Researcher: The target is phosphopantetheine adenylyltransferase: MKRALCPGTFDPVTNGHLDIIERAAGLFDELVVAVALSADKGSGPLFSLDERCQFIRNAVAHLPNVSVEPFDTLLVDLAQRLDAHVIIKGLRAVTDFEREFQMAQLNYRLDPDIETMFIMSIPEYAYLSSSAVKEIAKHGGDVRGLVPDEVCQALAERLKRPR

The starting design is a 69-residue minibinder: DEDEEEVARALAYLAKKGKDDPEEIEEVRKQIRRFLRIYYGSDEDELYERFVRKILPDLSEEEIERFIR

Here is the predicted structure of the unmutated complex.
């Protein structure tokens, strides 16, 4: 059984994330999308943990070998509990590789039986991030095609009321 | 952009695990300074000490000193 984890905050999930998730699901027997409880730097997540998990579950319902697991521990602790030996991350043009490299090194030091692997983003999503989506939506911009339709609707509703 | 908190948690765990091993302490010190350079643009000693104390609140003063020197 080859099981991998695809971790992130997913606030919200984007079509760039889903592209990576779907491609990873084709490479492993099972893929767990690991949704971090932790808040983003600054003001915290726009969507609750339950909302973030549900957006992903709905978006990957067509992938029978993908599940969604929230976590509030170290990612390697979750990997060990699930007997997963690979962490899969997307690599985009906007990715700070130095940050990803440090995290991969630390996870390897925490448990050398766990490998970090990267899947290159397709050009369409090379500059796509949850932060960019939120910024576009906050200013009334159209995010269709960048996120699932459900997420697009949720962003419109959540950002109607000034904070 | 979501990695800062996860890296900080990993550093805290490694520090607690290796607090009595000089080789592990030195490696964690290097990784904390690298983290601070990556995320904050500086690894000056004052910032370093504040960060160590922030992520390791459960360690005694003697244990904290092993990381700060």
């Amino acid at each position: 059984m080859k099981r991998a984890l695809c971790p992130g905050t997913f606030d919200p999930v984007t079509n760039g994330h889903l592209d990576i998730i779907e491609r990873a699901a084709g490479l492993f027997d099972e893929l767990v999308v690991a949704v971090a409880l932790s808040a983003d730097k600054g003001s915290g997540p726009l969507f609750s943990l339950d909302e973030r998990c549900q957006f992903i579950r709905n978006a990957v319902a067509h992938l029978p070998n993908v599940s969604v697991e929230p976590f509030d521990t170290l990612l390697v602790d979750l990997a060990q509990r699930l007997d997963a030996h690979v962490i899969i991350k997307g690599l985009r043009a906007v990715t700070d590789f130095e940050r990803e490299f440090q995290m991969a090194q630390l996870n390897y030091r925490l448990d050398p039986d766990i490998e970090t692997m990267f899947i290159m983003s397709i050009p369409e999503y090379a500059y796509l991030s949850s932060s960019a989506v939120k910024e576009i939506a906050k200013h009334g911009g159209d995010v269709r095609g960048l996120v699932p339709d459900e997420v697009c609707q949720a962003l419109a509703e959540r950002l109607k009321r000034p904070r | 952009d979501e990695d800062e908190e996860e890296v900080a948690r990993a550093l805290a765990y490694l520090a607690k695990k290796g607090k009595d091993d000089p080789e592990e302490i030195e490696e964690v010190r290097k990784q904390i300074r690298r983290f601070l350079r990556i995320y904050y643009g500086s690894d000056e000693d004052e910032l370093y000490e504040r960060f160590v104390r922030k992520i390791l609140p459960d360690l005694s003063e003697e244990e904290i000193e092993r990381f700060i020197r």

How does it sit?

Modeller: Every structure and outcome here is a computer prediction, not a measurement. Two binder helices lie against the target's helical stretch from E98 to L110. On helix 1, E6 and V7 touch target M103, while A10, L11, Y13 and L14 cover target L74, L106, R109 and L110 between them. On helix 2, Q31 hydrogen-bonds to target Q102, and E24 and R34 form salt bridges with target R109 and E98.

Researcher: What happens with I38F?

Modeller: It ranks far worse than the starting design, our first incumbent. Binder I38, on helix 2, rests against target E98, R99 and Q102, but the mutant has no reliable placement. A rigid ring may be too bulky there.

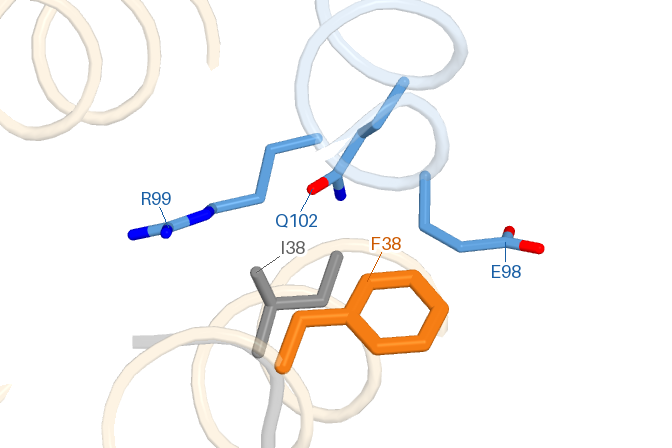
I38F beside target E98, R99 and Q102, with the old side chain gray, the new one orange and target residues blue. Dashes in these pictures mark polar contacts in a single prediction; the description keeps to bonds found in a majority of the models.

Researcher: And D1Q+D3G+A10G+E27L?

Modeller: Far worse than the incumbent, with no dependable pose. Binder D3 sits near the like-charged target E100, A10 touches target L106, and E27 lies against target R109. Two glycines could loosen helix 1, though no single mutation can be blamed.

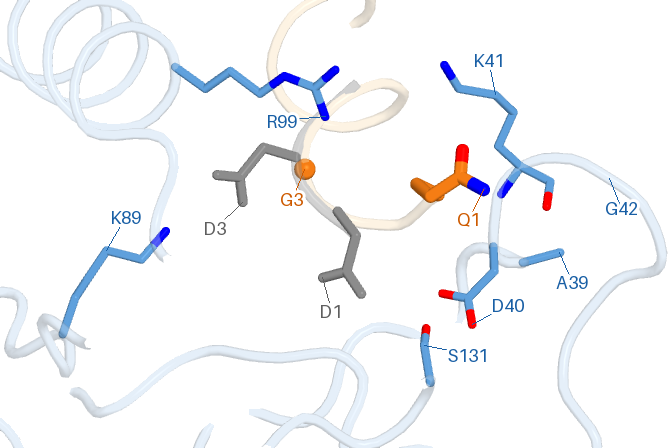
D1Q and D3G, laid onto the earlier design's pose, near target D40, K89 and R99.

Researcher: How does E4Q+Q31H+F35Y+I38N fare?

Modeller: This mutant ranks far worse, and its position is uncertain. Binder E4 and F35 have little or no target contact, so the likelier costs are disturbing Q31's hydrogen bonds to target Q102 and replacing I38's nonpolar surface with a small amide.

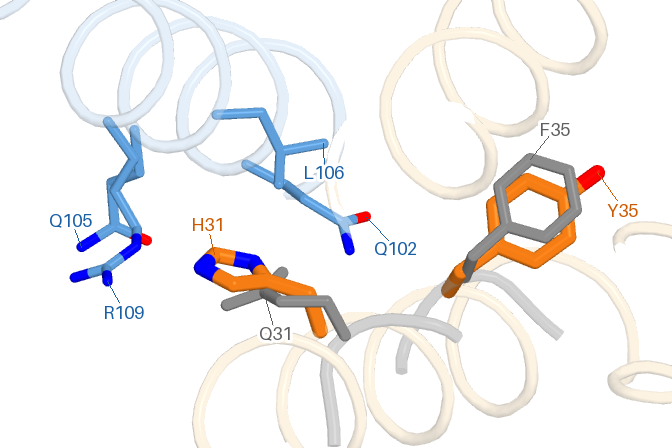
Q31H and F35Y with target Q102, Q105, L106 and R109.

Researcher: What about D1Y+E6Y+R9F+Y39N?

Modeller: It ranks worse and finds no convincing binding mode. Binder E6 and Y39 originally touch target M103 and R99, while D1 and R9 only graze the surface. The new rings might crowd the interface, but without a pose that is a guess.

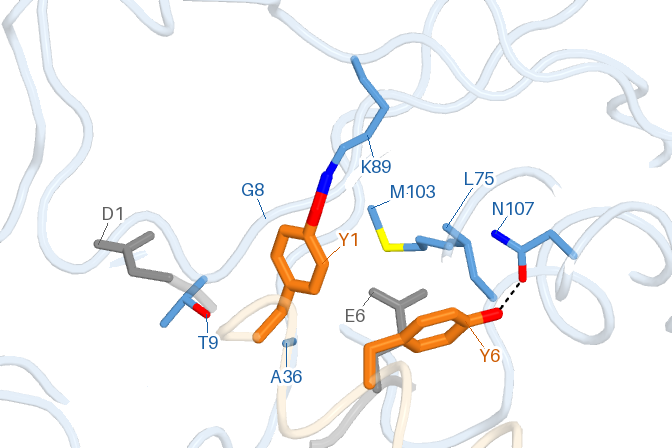
E6Y and D1Y near target T9, L75 and M103.

Researcher: And E2F?

Modeller: That ranks far better and becomes the incumbent. Binder E2, at the start of helix 1, leans only on target T9. Phenylalanine settles among target P7, G8, A36, F71 and M103, a largely nonpolar pocket that should suit a ring better than a charge. Nearby, binder D1 gains a salt bridge to target R99, and D3 and E6 reach target M103 and L75 respectively.

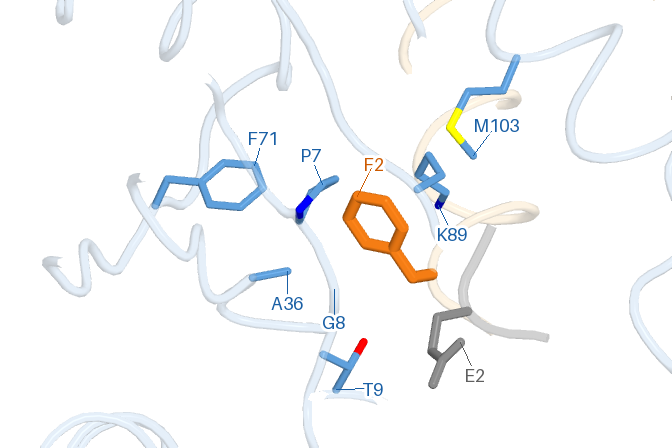
E2F among target P7, G8, A36, F71 and M103.

Researcher: What does D3T do on that background?

Modeller: The mutant ranks better, so T3 joins F2 in the incumbent. Binder D3 pairs with target K89 but sits close to negative E100. Threonine gives up the salt bridge, hydrogen-bonds to E100, keeps M103 and adds contact with target R99. Trading repulsion for a hydrogen bond plausibly explains the gain.

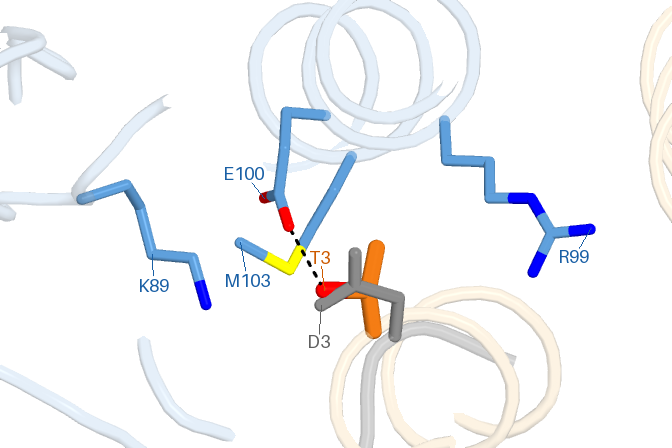
D3T with target K89, R99, E100 and M103.

Researcher: How about A10E?

Modeller: It ranks far worse. Binder A10, midway along helix 1, sits against target L106, and with glutamate no trustworthy pose emerges. Pressing a larger, charged group into a leucine-rich patch is probably costly.

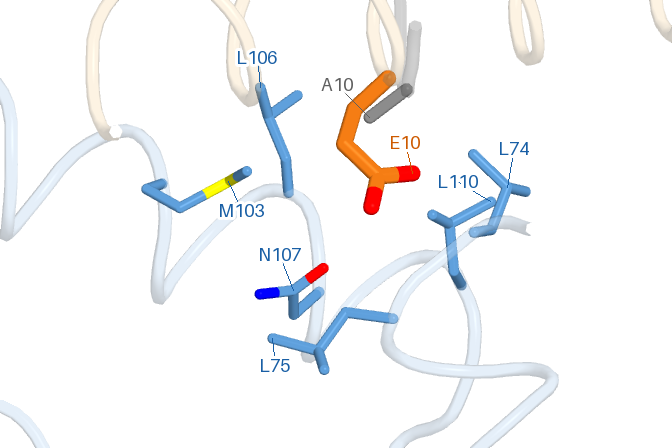
A10E facing target L74, L75, L106 and L110.

Researcher: And Q31E?

Modeller: The ranking barely moves, and Q31 stays. Glutamate has nearly the same shape and keeps both the hydrogen bonding to target Q102 and the contact with L106. Binder D1 gains a backbone hydrogen bond with target D40, to no evident benefit.

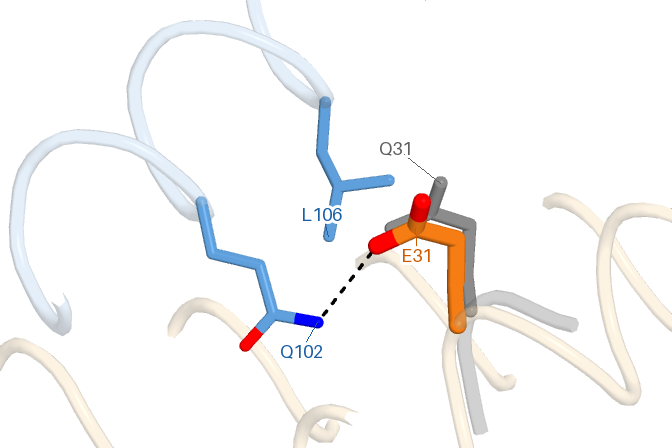
Q31E beside target Q102 and L106.

Researcher: Where does F2L+Y13I+L14W+Y39Q land?

Modeller: Far worse than the incumbent, without a settled placement. It alters the binder's pocket-filling F2, Y13 against target L74 and L110, L14 against target R109 and L110, and Y39 against target R99. Reshaping so much packing may spoil the fit, but the individual costs are unknown.

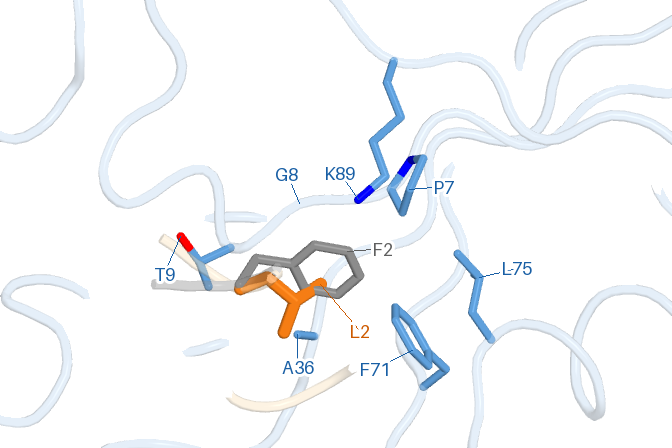
F2L near target P7, G8, A36 and F71.

Researcher: What of D1S?

Modeller: It ranks about level and is not carried forward. In this incumbent, neither aspartate nor serine at the binder's N-terminus holds a lasting target contact, so little seems to be at stake.

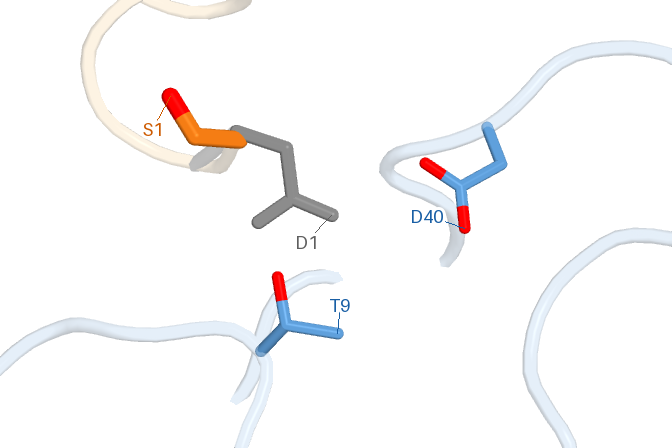
D1S with target T9 and D40.

Researcher: And F2E+A10L+P22E+E24D?

Modeller: That combination ranks far worse. Binder E2 hydrogen-bonds to target T9 and still touches G8, but abandons the rest of the pocket. L10 adds target L74, and target L106 gains binder L14 while losing V7. Binder D24 keeps the salt bridge to target R109, and position 22 stays off the interface. Given the E2F result, the emptied pocket is the leading suspect.

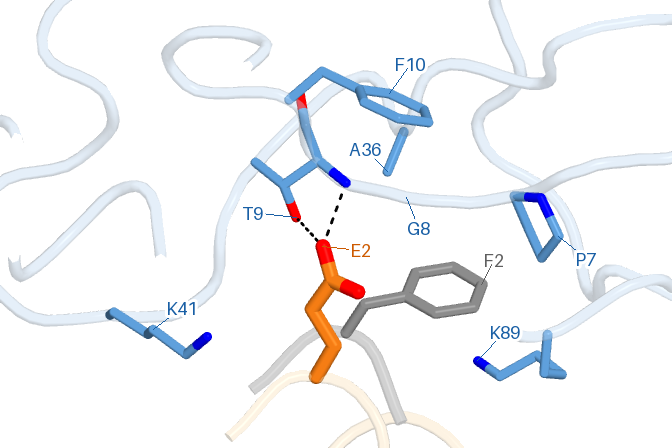
F2E near target P7, G8, T9 and A36.

Researcher: How does T3P+E5Q+R9L+E27A compare?

Modeller: It ranks far worse, with no credible pose. The binder loses the side chains that hydrogen-bond to target E100 (T3) and the backbone of target D72 and T73 (R9), and the one resting on target R109 (E27). Binder E5 only brushes the target. The lost polar contacts may matter, though their effects cannot be separated.

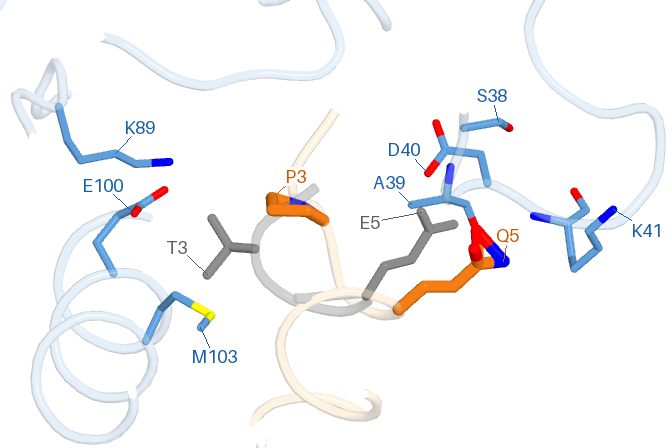
T3P and E5Q near target S38, D40, E100 and M103.

Researcher: What about F2L+E5K+E6Q+R34F?

Modeller: This one ranks far worse. Binder K5 gains a salt bridge to target D40, and Q6 adds a hydrogen bond to target T73's backbone. However, L2 reaches only P7 and G8 in the pocket, F34 loses arginine's hydrogen bond to target Q105, and binder I38 trades contact with target Q102 for a backbone hydrogen bond with R99. The underfilled pocket may well outweigh the gains.

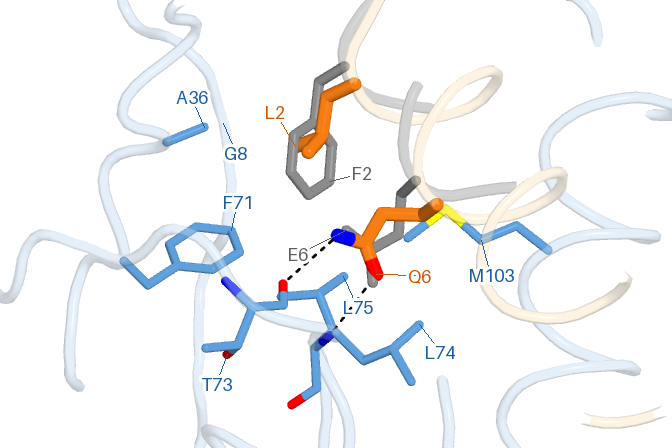
F2L and E6Q with target G8, F71, T73 and L75.

Researcher: And F2K?

Modeller: Lysine ranks far worse, and the binder's placement becomes doubtful. A flexible, charged chain replaces the ring lying against target P7, A36, F71 and M103. Together with the glutamate results, this suggests the pocket dislikes either charge.

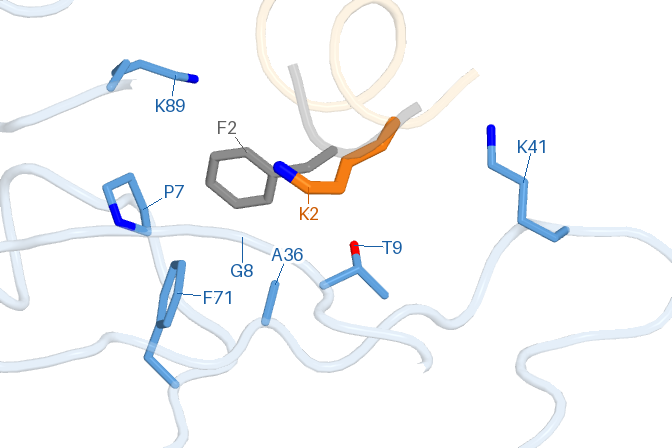
F2K near target P7, A36, F71 and K89.

Researcher: What does E6F give?

Modeller: A mutant that ranks far worse. Binder E6, a turn along from F2, hydrogen-bonds to target L75's backbone. Phenylalanine cannot, and lies instead against target A36, F71 and M103. Those residues also line F2's pocket, so the rings may compete for space.

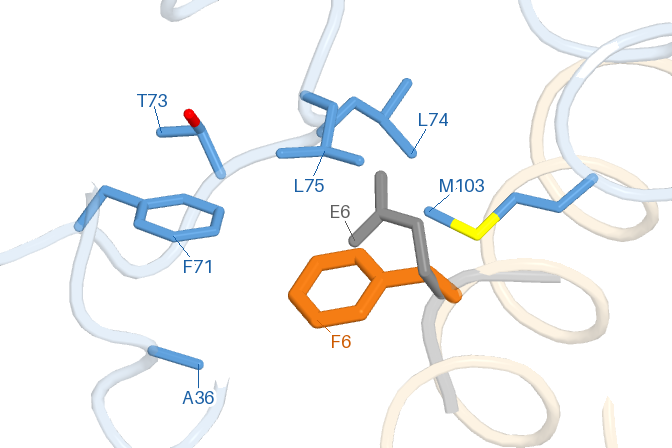
E6F with target A36, F71, L75 and M103.

Researcher: And D1S+E6Q+V7T+I38L?

Modeller: It ranks better and takes over as incumbent. Binder Q6 keeps the hydrogen bond to target L75's backbone and, with an amide that can both donate and accept, adds one to T73's. It also swaps contact with target M103 for L74. Binder T7 keeps target Q102 but lets go of M103 and L106. L38 preserves isoleucine's contacts and adds a backbone hydrogen bond with target R99, while S1 just skims target D40. D1S alone was neutral and E6Q also appeared in a losing mutant, so no single mutation earns the credit.

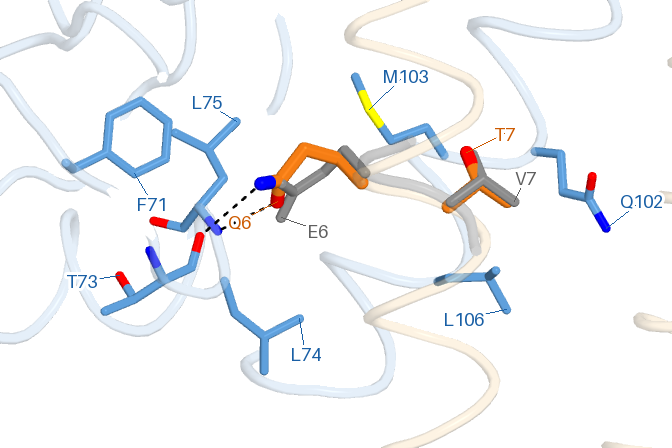
E6Q and V7T with target T73, L74, L75 and Q102.

Researcher: How about S60P?

Modeller: Its rank is essentially unchanged, and S60 stays. This binder loop position makes no steady target contact with either side chain.

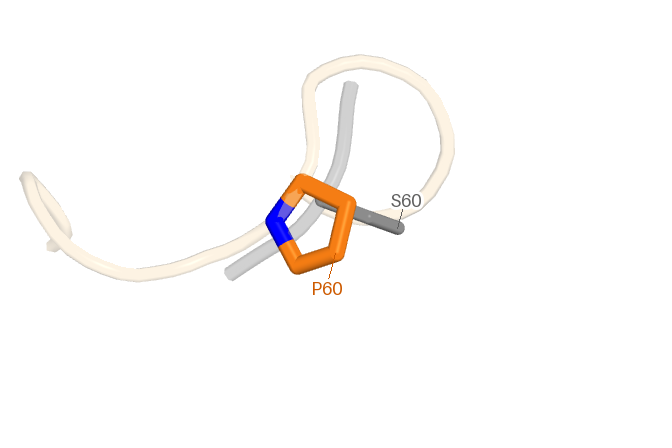
S60P, with no target residue close enough to be drawn.

Researcher: Which design is best overall?

Modeller: The one carrying D1S+E2F+D3T+E6Q+V7T+I38L, which ranks far better than the start and has a confidently predicted interface: SFTEEQTARALAYLAKKGKDDPEEIEEVRKQIRRFLRLYYGSDEDELYERFVRKILPDLSEEEIERFIR

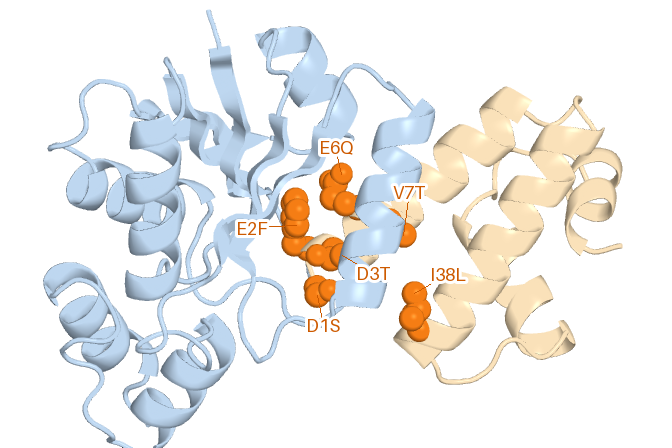
The final complex, with the target pale blue, the binder pale orange and side chains that differ from the start as orange spheres.

Researcher: So what does this target want from a binder?

Modeller: The predictions most clearly favor phenylalanine at binder position 2, filling the pocket of target P7, G8, A36, F71, L75 and M103. They favor a small, neutral hydrogen-bond donor at 3, beside target E100, and glutamine or glutamate at 6, bonding to the backbone around target L75.

The best design also keeps binder A10, L11, Y13 and L14 over the target's leucine patch, though most were not tested singly. Binder R9, E24 and R34 make polar links to target D72, R109 and Q105. Position 31 accepts glutamine or glutamate against target Q102, and 38 appears to suit leucine or isoleucine.

The predictions argue against a charge at binder position 2, glutamate at 10, and phenylalanine at 6 or 38. An aromatic ring pays off in the pocket, while the target's nearby backbone seems to need a polar partner.